The target is histidinol-phosphatase, with this sequence: MKLAIFDLDNTLLGGDSDESWGDFMVELGLRDAETYGQKNQAFYQDYLNGTLDIFAFQRFMLEVVTEHPLEQMLEWRSQFLEQKIKPILLPKAFDLIKSHRQQGHELLIITATNRFITGPIAELLGIEDMLATEPEMLDGQYTGDLTGTPCFAEGKITRLKAWLEERGASLEQENLETWFYSDSRNDTPLLEQVTHPFAVDPDPTLKQTAQARGWKILSLR

The starting binder is a nanobody, numbered sequentially along its chain: EVQLVESGGGVVQPGRSLRLSCAASGFYFILYMMHWVRQAPGKGLEWIGNIFNKDNTNYNPSLKSLVTISRDDSTNTLYLQMNSLRAEDTAIYYCARSGFFSGYFRYWGKGTLVTVSS

The predicted pose of the binder on its target:
Amino acid sequence: MKLAIFDLDNTLLGGDSDESWGDFMVELGLRDAETYGQKNQAFYQDYLNGTLDIFAFQRFMLEVVTEHPLEQMLEWRSQFLEQKIKPILLPKAFDLIKSHRQQGHELLIITATNRFITGPIAELLGIEDMLATEPEMLDGQYTGDLTGTPCFAEGKITRLKAWLEERGASLEQENLETWFYSDSRNDTPLLEQVTHPFAVDPDPTLKQTAQARGWKILSLR
Amino acid sequence: EVQLVESGGGVVQPGRSLRLSCAASGFYFILYMMHWVRQAPGKGLEWIGNIFNKDNTNYNPSLKSLVTISRDDSTNTLYLQMNSLRAEDTAIYYCARSGFFSGYFRYWGKGTLVTVSS
């Protein structure tokens, strides 16, 4: 098996889809700018302190999806794609994806952002398979909670191993060739385990790691 | 597209004050912590401070008595007030915004040069 794995935010996109969604909700008046901003900053401080509760953060991001009829949320999500996501799609990202597809490689997006936001983004990129943080649905409605392991940091490896196992494969398998593209030092654990690690428009820490370990550094911007 | 544009730099005499501005666009300004950073000639980057709102404003301890950071969310503008300027305050001054889940500044302006000299 040959598998090309892509992080989404700041890798295939010229921005962050969670940030863009938050901005959009405030622009629509679905969130108060001051209180939303204060909560968002509190989570960011938890991240800097190493104490971020990723479940609490994702529940915070999903609250709005439970407050309106699903049909209305899907309509606003469509507007979000047009107004916030399409402007940050990267032509070079499409070229990279096309190159892997033309070589017959399997394509996988792996992202910490929840599937409500990222599902339609994956469709725009032409990638069917995605590991994302999964919002819980019951009886056709989002509950505001999560299911399974969030696809963040070490959780990305956990989710990838389970996905491969369902396909009769393992990450340690000699005949599995993997490419992984990411901008973030948070993805270093997975970058260390793939056949072909790539630092894409990387943060300073990941850039330094990539230089020290001989990982390729590239830009899709 | 996130853009940060600094202004208000120039040549100023020692002991004077200067107010720098940073015009922000391409994001919902009020939601984000904003930072000032400077780089003196031949030196590394020095963090000056940040601001989210009046109750969440933080300074580099070595600069705390010399600077005041403020913002006007109605005009998407960040400010740096510098007082009692010294020759060692000569630097390029940048405004910056971090990315979410990031310990570094993803978005930077091009900077504005402040030269403190007689």

Every structure and outcome here is a computed prediction, not an experimental measurement.

What does G103E do, given that this glycine in the binder's CDR3 only grazes target residues Y47, L48 and R185?

It is expected to help, and the variant becomes the parent sequence, the one on which further mutations are made. E103 rests against the target's L48 and R185 and forms a salt bridge with the arginine, while binder F101 gains contact with target F43 and Y44. Placing a negative side chain within reach of a positive one probably explains the gain.

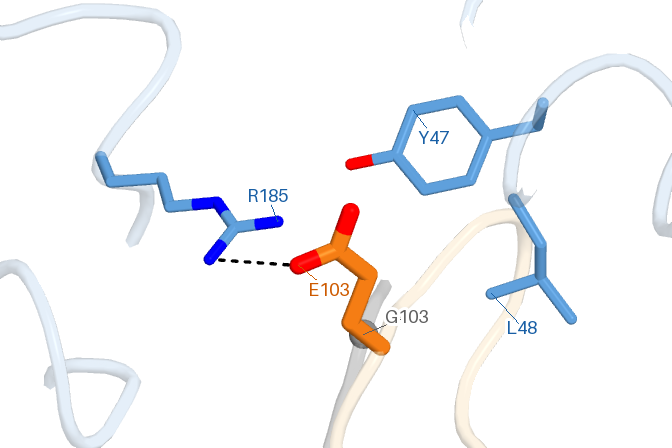
G103E is shown with the old residue in gray, the new one in orange, and target residues Y47, L48 and R185 in blue. Dashes in these pictures mark polar contacts in a single prediction; some don't hold up in repeat predictions, and the text doesn't count them.

N56, in the binder's CDR2, has no consistent contact with the target. How does N56M fare?

It ranks higher and is carried forward. M56 makes no lasting contact either. Elsewhere, binder E103 gains a hydrogen bond to target Y47, and binder F100 loses its backbone hydrogen bond to target E19. These contacts do not clearly explain the improvement.

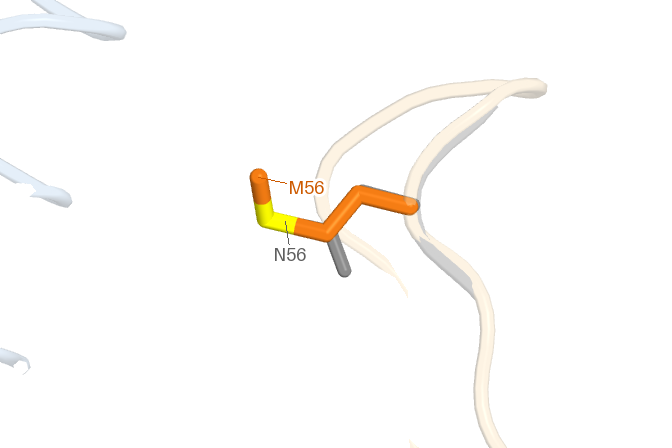
N56M is shown with no target residue near enough to draw.

What follows from Y104F, which takes the hydroxyl off a CDR3 ring lying against the target's D203 and P204?

Predicted binding is stronger, so F104 joins the parent sequence. The ring keeps its neighbors and also reaches target R185 and T205. Without a hydroxyl to accommodate, it may settle more closely onto this patch.

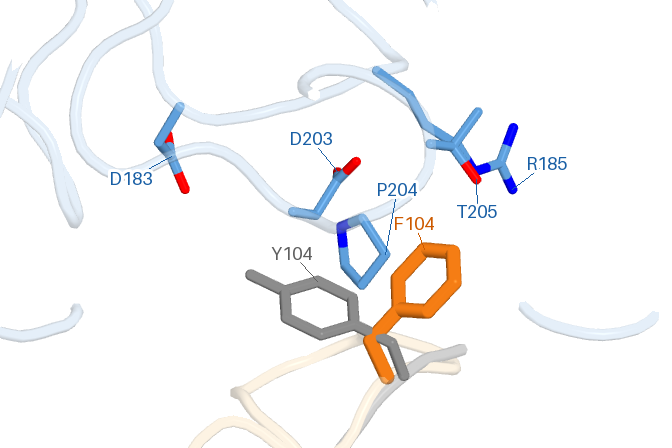
Y104F appears with target residues D183, R185, D203, P204 and T205.

With binder F104 now touching target R185, D203, P204 and T205, what is the effect of F104H?

The variant ranks far worse, and F104 stays. Histidine retains only D203 and P204 on the target. Binder E103 loses its hydrogen bond to target Y47, though it gains contact with L48. A smaller, more polar ring probably covers this surface less well.

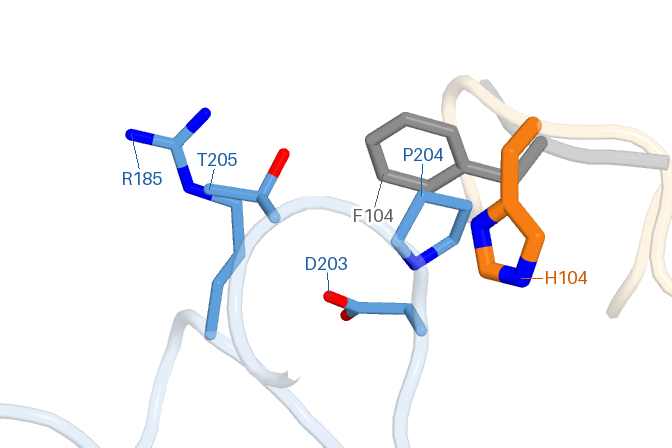
F104H is drawn beside target residues R185, D203, P204 and T205.

In CDR3, F101 nestles among the target's F43, Y44, Y47, L52 and F57, and its backbone hydrogen-bonds to Y47. What happens with F101L?

Predicted affinity is about the same, and the parent sequence keeps F101. Leucine gives up target F43 and L52 but holds on to Y44, Y47, F57 and the backbone bond. This suggests that a hydrophobic side chain filling the core of the site is enough, even without a ring.

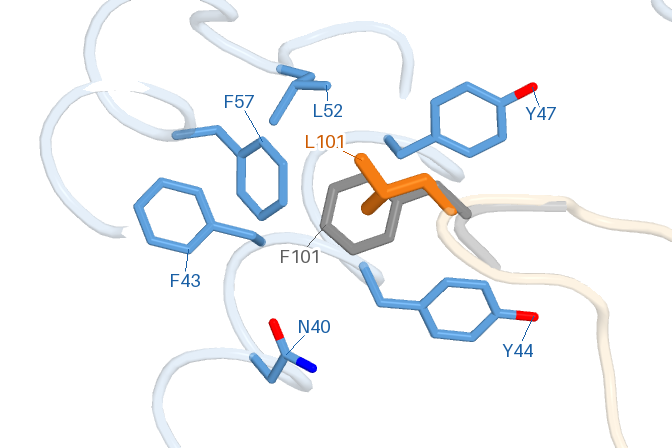
F101L is shown among target residues F43, Y44, Y47, L52 and F57.

How does S102F compare with the parent sequence, in which this CDR3 serine makes a backbone hydrogen bond to target Y44?

Its predicted binding is much weaker, and it is set aside. F102 trades that bond for contact with target Y47, L52, I54 and F152. Over in CDR1, binder Y28 and Y32 lose contacts with target D23. The bulky ring seems to find hydrophobic partners only by shifting the binder at the expense of another loop.

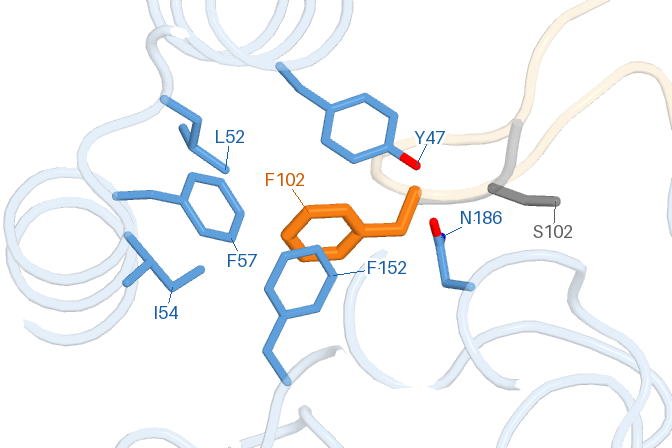
S102F is shown with the old binder laid onto the new pose, near target residues Y47, L52, I54 and F152.

The binder's L31, in CDR1, sits against target D23, V26, A33 and Y36. What comes of L31Y?

This mutation is expected to hurt a great deal and is not kept. Tyrosine reaches target G37 and hydrogen-bonds to N40, but it leaves D23. Binder Y28 also loses its hold on target D23, including the backbone hydrogen bond. The likely problem is size: the larger side chain may pry CDR1 away from this helical surface.

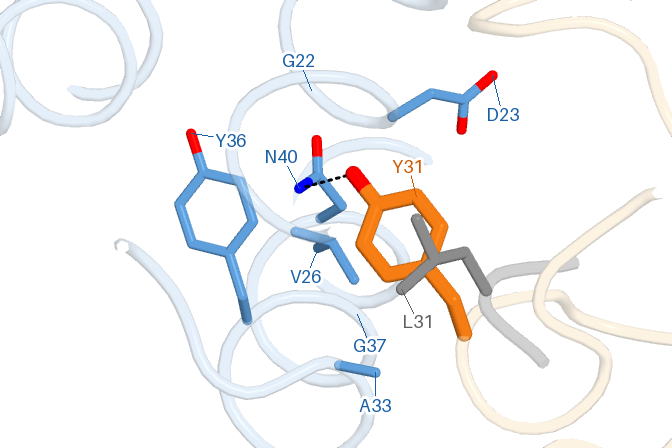
L31Y appears with target residues D23, V26, A33, Y36, G37 and N40.

In CDR1, Y28 lies along target D23, V26 and E27 with a backbone hydrogen bond to D23, while N53 in CDR2 just brushes target Q38. What does Y28F+N53Q do?

The pair ranks better, and both mutations enter the parent sequence. F28 preserves the tyrosine's contacts. Q53 leans on target E34 and hydrogen-bonds to its backbone and to Q38. Binder E103 also gains contact with target Y47 and L48, while binder F104 loses target R185. The longer reach of glutamine is a plausible cause, but neither mutation is tried alone, so the credit cannot be assigned.

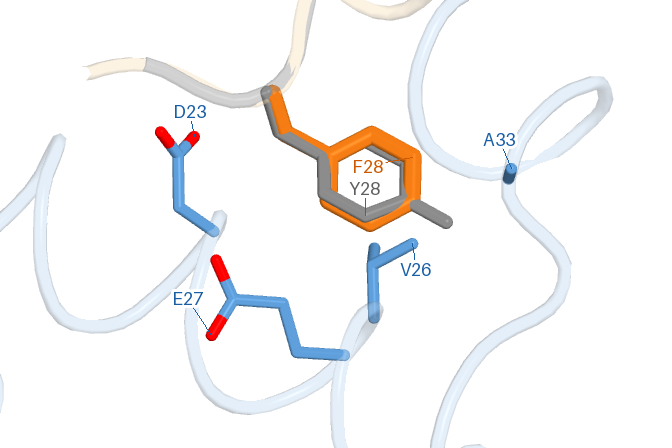
Y28F is drawn with target residues D23, V26, E27 and A33.

In this parent sequence, CDR3 residue F104 rests on target P204 and T205. How does F104H fare in this setting?

Predicted affinity is far lower, and phenylalanine again stays. H104 touches only target D203. The disturbance spreads, as binder F28 loses its backbone bond to target D23 and binder F52 leaves target G37 and Q38. A similar outcome in two backgrounds strengthens the inference that histidine is too small or too polar here.

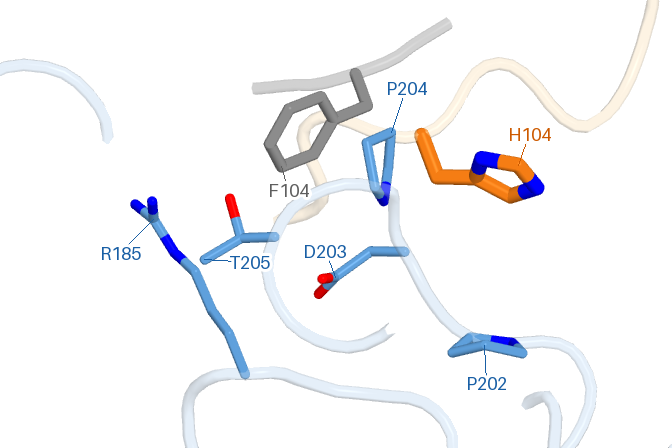
F104H is shown near target residues R185, P202, D203, P204 and T205.

What about F104I, which replaces the same binder ring on target P204 and T205 with a branched aliphatic side chain?

It ranks far lower and is dropped. I104 finds no stable contact with the target, and binder S98 loses its hydrogen bond to target Y44. Hydrophobicity alone appears insufficient. Taken together, the variants at this position suggest a need for the reach and flat face of a six-membered aromatic ring.

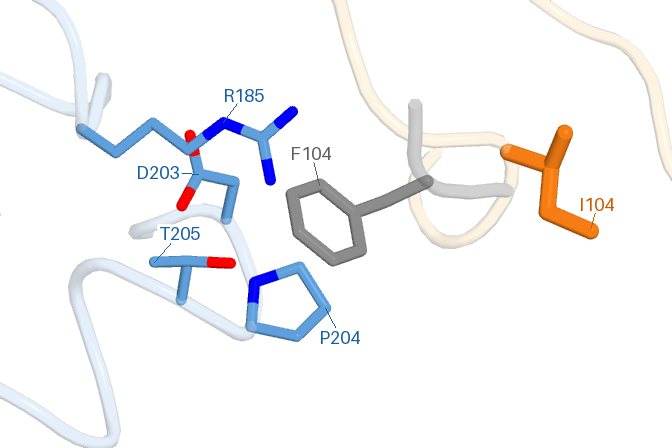
F104I appears beside target residues R185, D203, P204 and T205.

F52, in the binder's CDR2, covers G37, Q38 and Q41 on a target helix. What is predicted for F52D?

The variant ranks far worse, leaving the parent sequence unchanged. No reliable arrangement of the complex emerges, so there are no new contacts to interpret. A glycine leaves room on a helix for a ring to lie flat, and a short, charged aspartate is presumably a poor substitute for that ring.

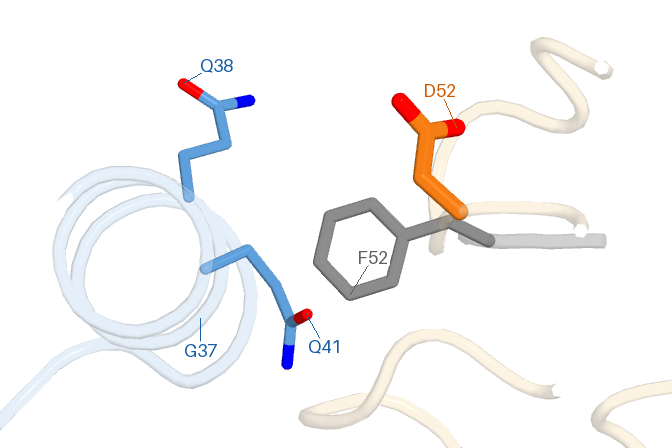
F52D is drawn with target residues G37, Q38 and Q41.

Back in CDR3, what does S102P do at the serine whose backbone hydrogen-bonds to target Y44?

It is expected to hurt severely, and S102 is retained. Proline touches Y44 but lacks the backbone bond, and binder S98 loses its own hydrogen bond to that target residue. Proline has no amide hydrogen and restricts the backbone, either of which could upset the loop. As with S102F, added nonpolar contact does not seem to repay the lost bonding.

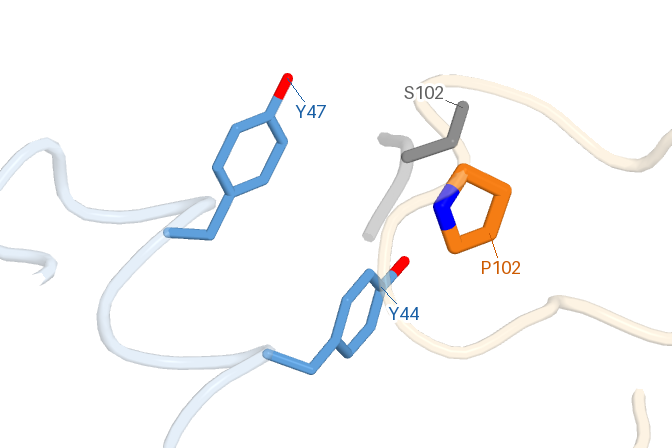
S102P is shown next to target residues Y44 and Y47.

How does L31F turn out, at the CDR1 leucine that meets target D23, V26, A33 and Y36?

Predicted binding is far weaker, so leucine remains. F31 keeps all these neighbors and adds target G37, yet binder F28 loses its backbone bond to target D23, and binder Y32 no longer packs against that aspartate. Both aromatic replacements loosen CDR1's grip on D23, which points to bulk, more than tyrosine's hydroxyl, as the trouble.

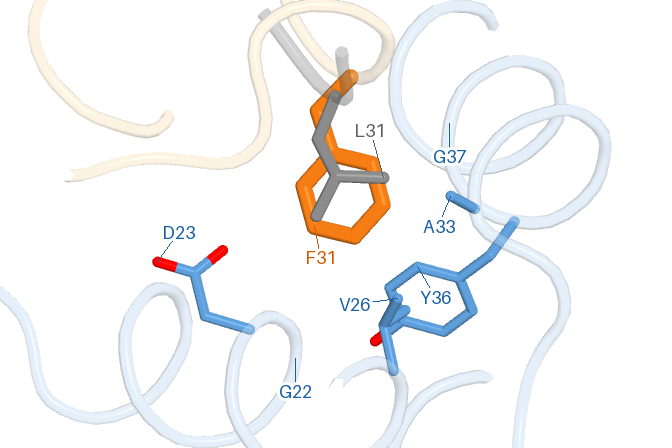
L31F appears among target residues D23, V26, A33, Y36 and G37.

F52R puts a long, positive side chain where the CDR2 ring meets target G37, Q38 and Q41. Where does it rank?

It ranks lower and is not adopted. Arginine lies against target Q41 and Q45, away from G37 and Q38. Binder Q53 loses its hydrogen bond to target Q38, and CDR1 exchanges its backbone bond to target D23 for backbone bonds to Q41. Arginine's length may preserve some packing, but it apparently cannot hold the binder where the ring does.

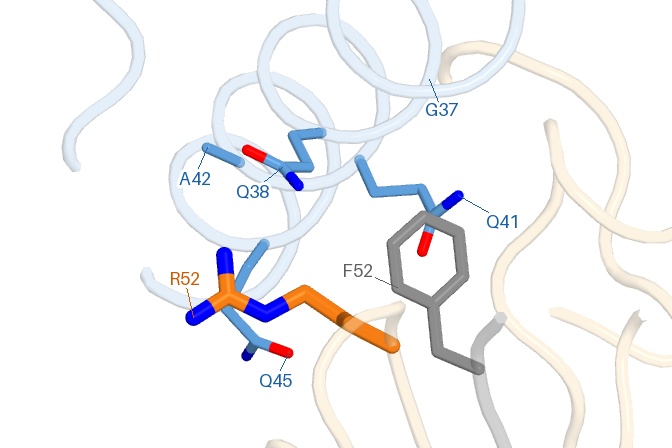
F52R is drawn with target residues G37, Q38, Q41 and Q45.

CDR3 residue E103 touches target Y47 and L48, hydrogen-bonds to Y47 and forms a salt bridge with R185. What is the effect of E103V?

Predicted affinity is lower, and glutamate stays. Valine contacts target L48 and R185 but can supply neither the salt bridge nor the side-chain hydrogen bond. Since glutamate outranks both glycine and valine, its advantage probably lies in its carboxylate and goes beyond filling space.

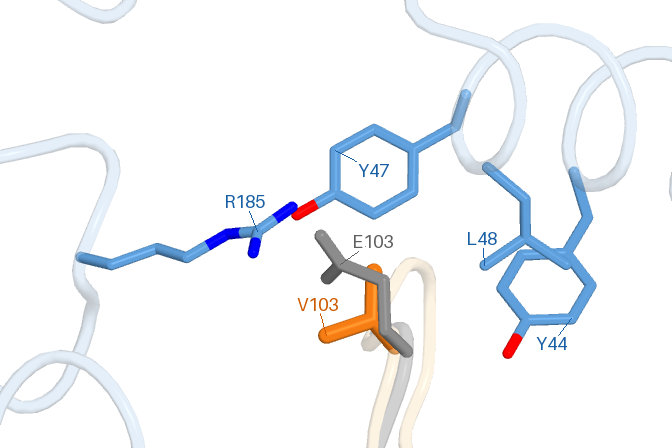
E103V is shown with target residues Y44, Y47, L48 and R185.

What happens when F52L swaps the binder's ring on target G37, Q38 and Q41 for leucine?

The variant ranks much lower and is discarded. Of those partners, the leucine keeps only Q41. CDR1 shifts much as it does with F52R, with binder F28 leaving target D23 and binder L31 leaving target Y36. The ring's breadth and reach seem to matter more than hydrophobicity alone, which may also be why the longer arginine costs less.

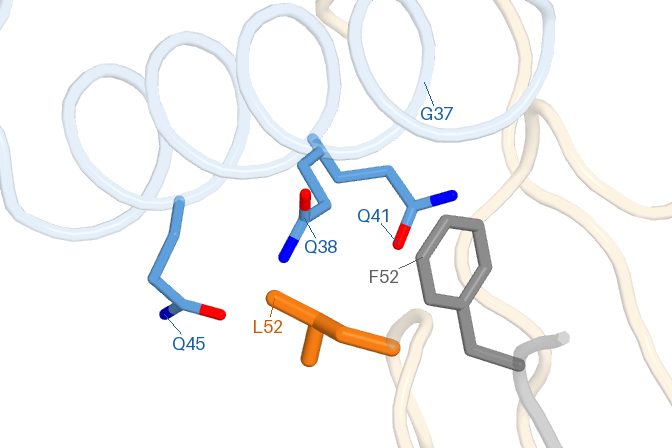
F52L appears beside target residues G37, Q38, Q41 and Q45.

F52S+S102W changes both the CDR2 ring over target G37, Q38 and Q41 and the CDR3 serine bonded through its backbone to target Y44. How does the combination do?

It is expected to hurt greatly, and neither mutation is kept. The binder cannot be placed on the target with confidence, so contacts offer no explanation. Earlier variants make both the loss of the ring at 52 and the added bulk at 102 suspect, but this one does not separate them.

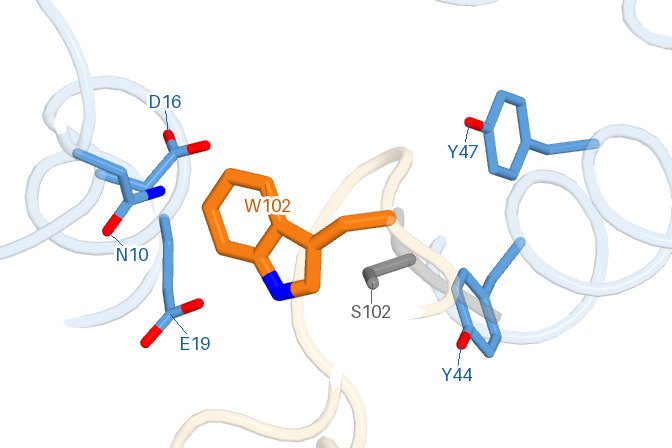
S102W is drawn with target residues N10, D16, E19, Y44 and Y47.

In CDR3, F100 lies against target D16, D18, E19 and F57, while R106 touches target N10 and forms a salt bridge with D183, close to the target's similarly charged R221. What does F100D+R106H bring?

Predicted binding is much weaker, and the parent sequence stands. The modelled complex is too uncertain for its contacts to be read. An aspartate at 100 could be repelled by the target's acidic residues, and a mostly neutral histidine at 106 would probably forfeit the salt bridge. Either or both may be responsible.

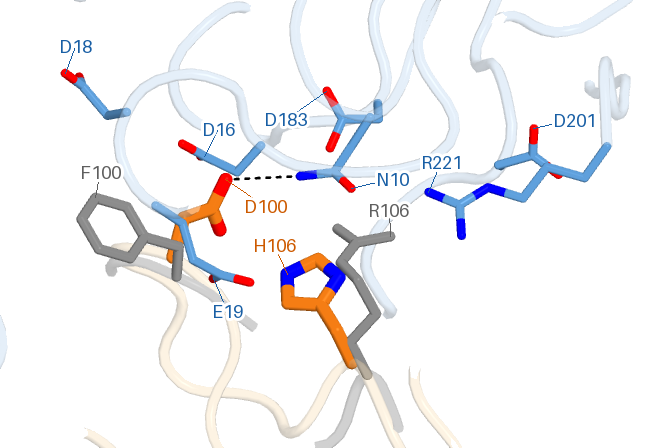
F100D+R106H is shown with target residues N10, D16, D18, E19, D183 and R221.

The best design overall carries Y28F+N53Q+N56M+G103E+Y104F. It ranks far better than the starting nanobody, and its interface is predicted with confidence. Its sequence is: EVQLVESGGGVVQPGRSLRLSCAASGFFFILYMMHWVRQAPGKGLEWIGNIFQKDMTNYNPSLKSLVTISRDDSTNTLYLQMNSLRAEDTAIYYCARSGFFSEFFRYWGKGTLVTVSS

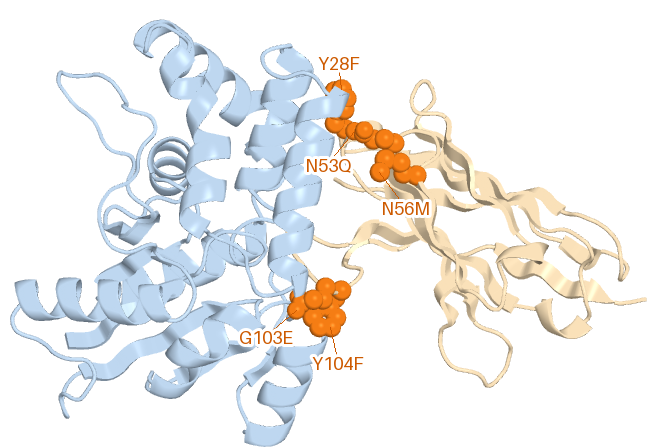
The whole final complex is shown with the target in pale blue, the binder in pale orange, and side chains that differ from the start as orange spheres.

For this target, the predictions favor a CDR3 that combines hydrophobic packing with matched charges. Binder position 101 fills the site around target Y44, Y47 and F57, with phenylalanine or leucine serving about equally. Position 102 does best as serine, its backbone bonded to target Y44, position 103 as glutamate facing target R185, and position 104 as phenylalanine on target P204 and T205. The modelled interface also keeps binder F100, the hydrogen bond from binder S98 to target Y44, and salt bridges from binder R97 and R106 to target E19 and D183, respectively, though none of these positions is mutated alone.

Along the target's helices, the predictions favor leucine at binder position 31, with its neighbors F28 and Y32 holding target D23, and phenylalanine at binder position 52 over target G37, Q38 and Q41. Binder Q53 adds hydrogen bonds nearby, but its predicted benefit is seen only together with F28. Binder M56 is favored for no evident structural reason.

The changes to avoid in the binder are aromatic bulk at 31, a large ring or proline at 102, loss of the carboxylate at 103, histidine or isoleucine at 104, loss of the ring at 52, and F100D+R106H. Several lower-ranking variants gain local contacts while loosening CDR1 from target D23, so a new contact is expected to help most when the rest of the interface stays in place.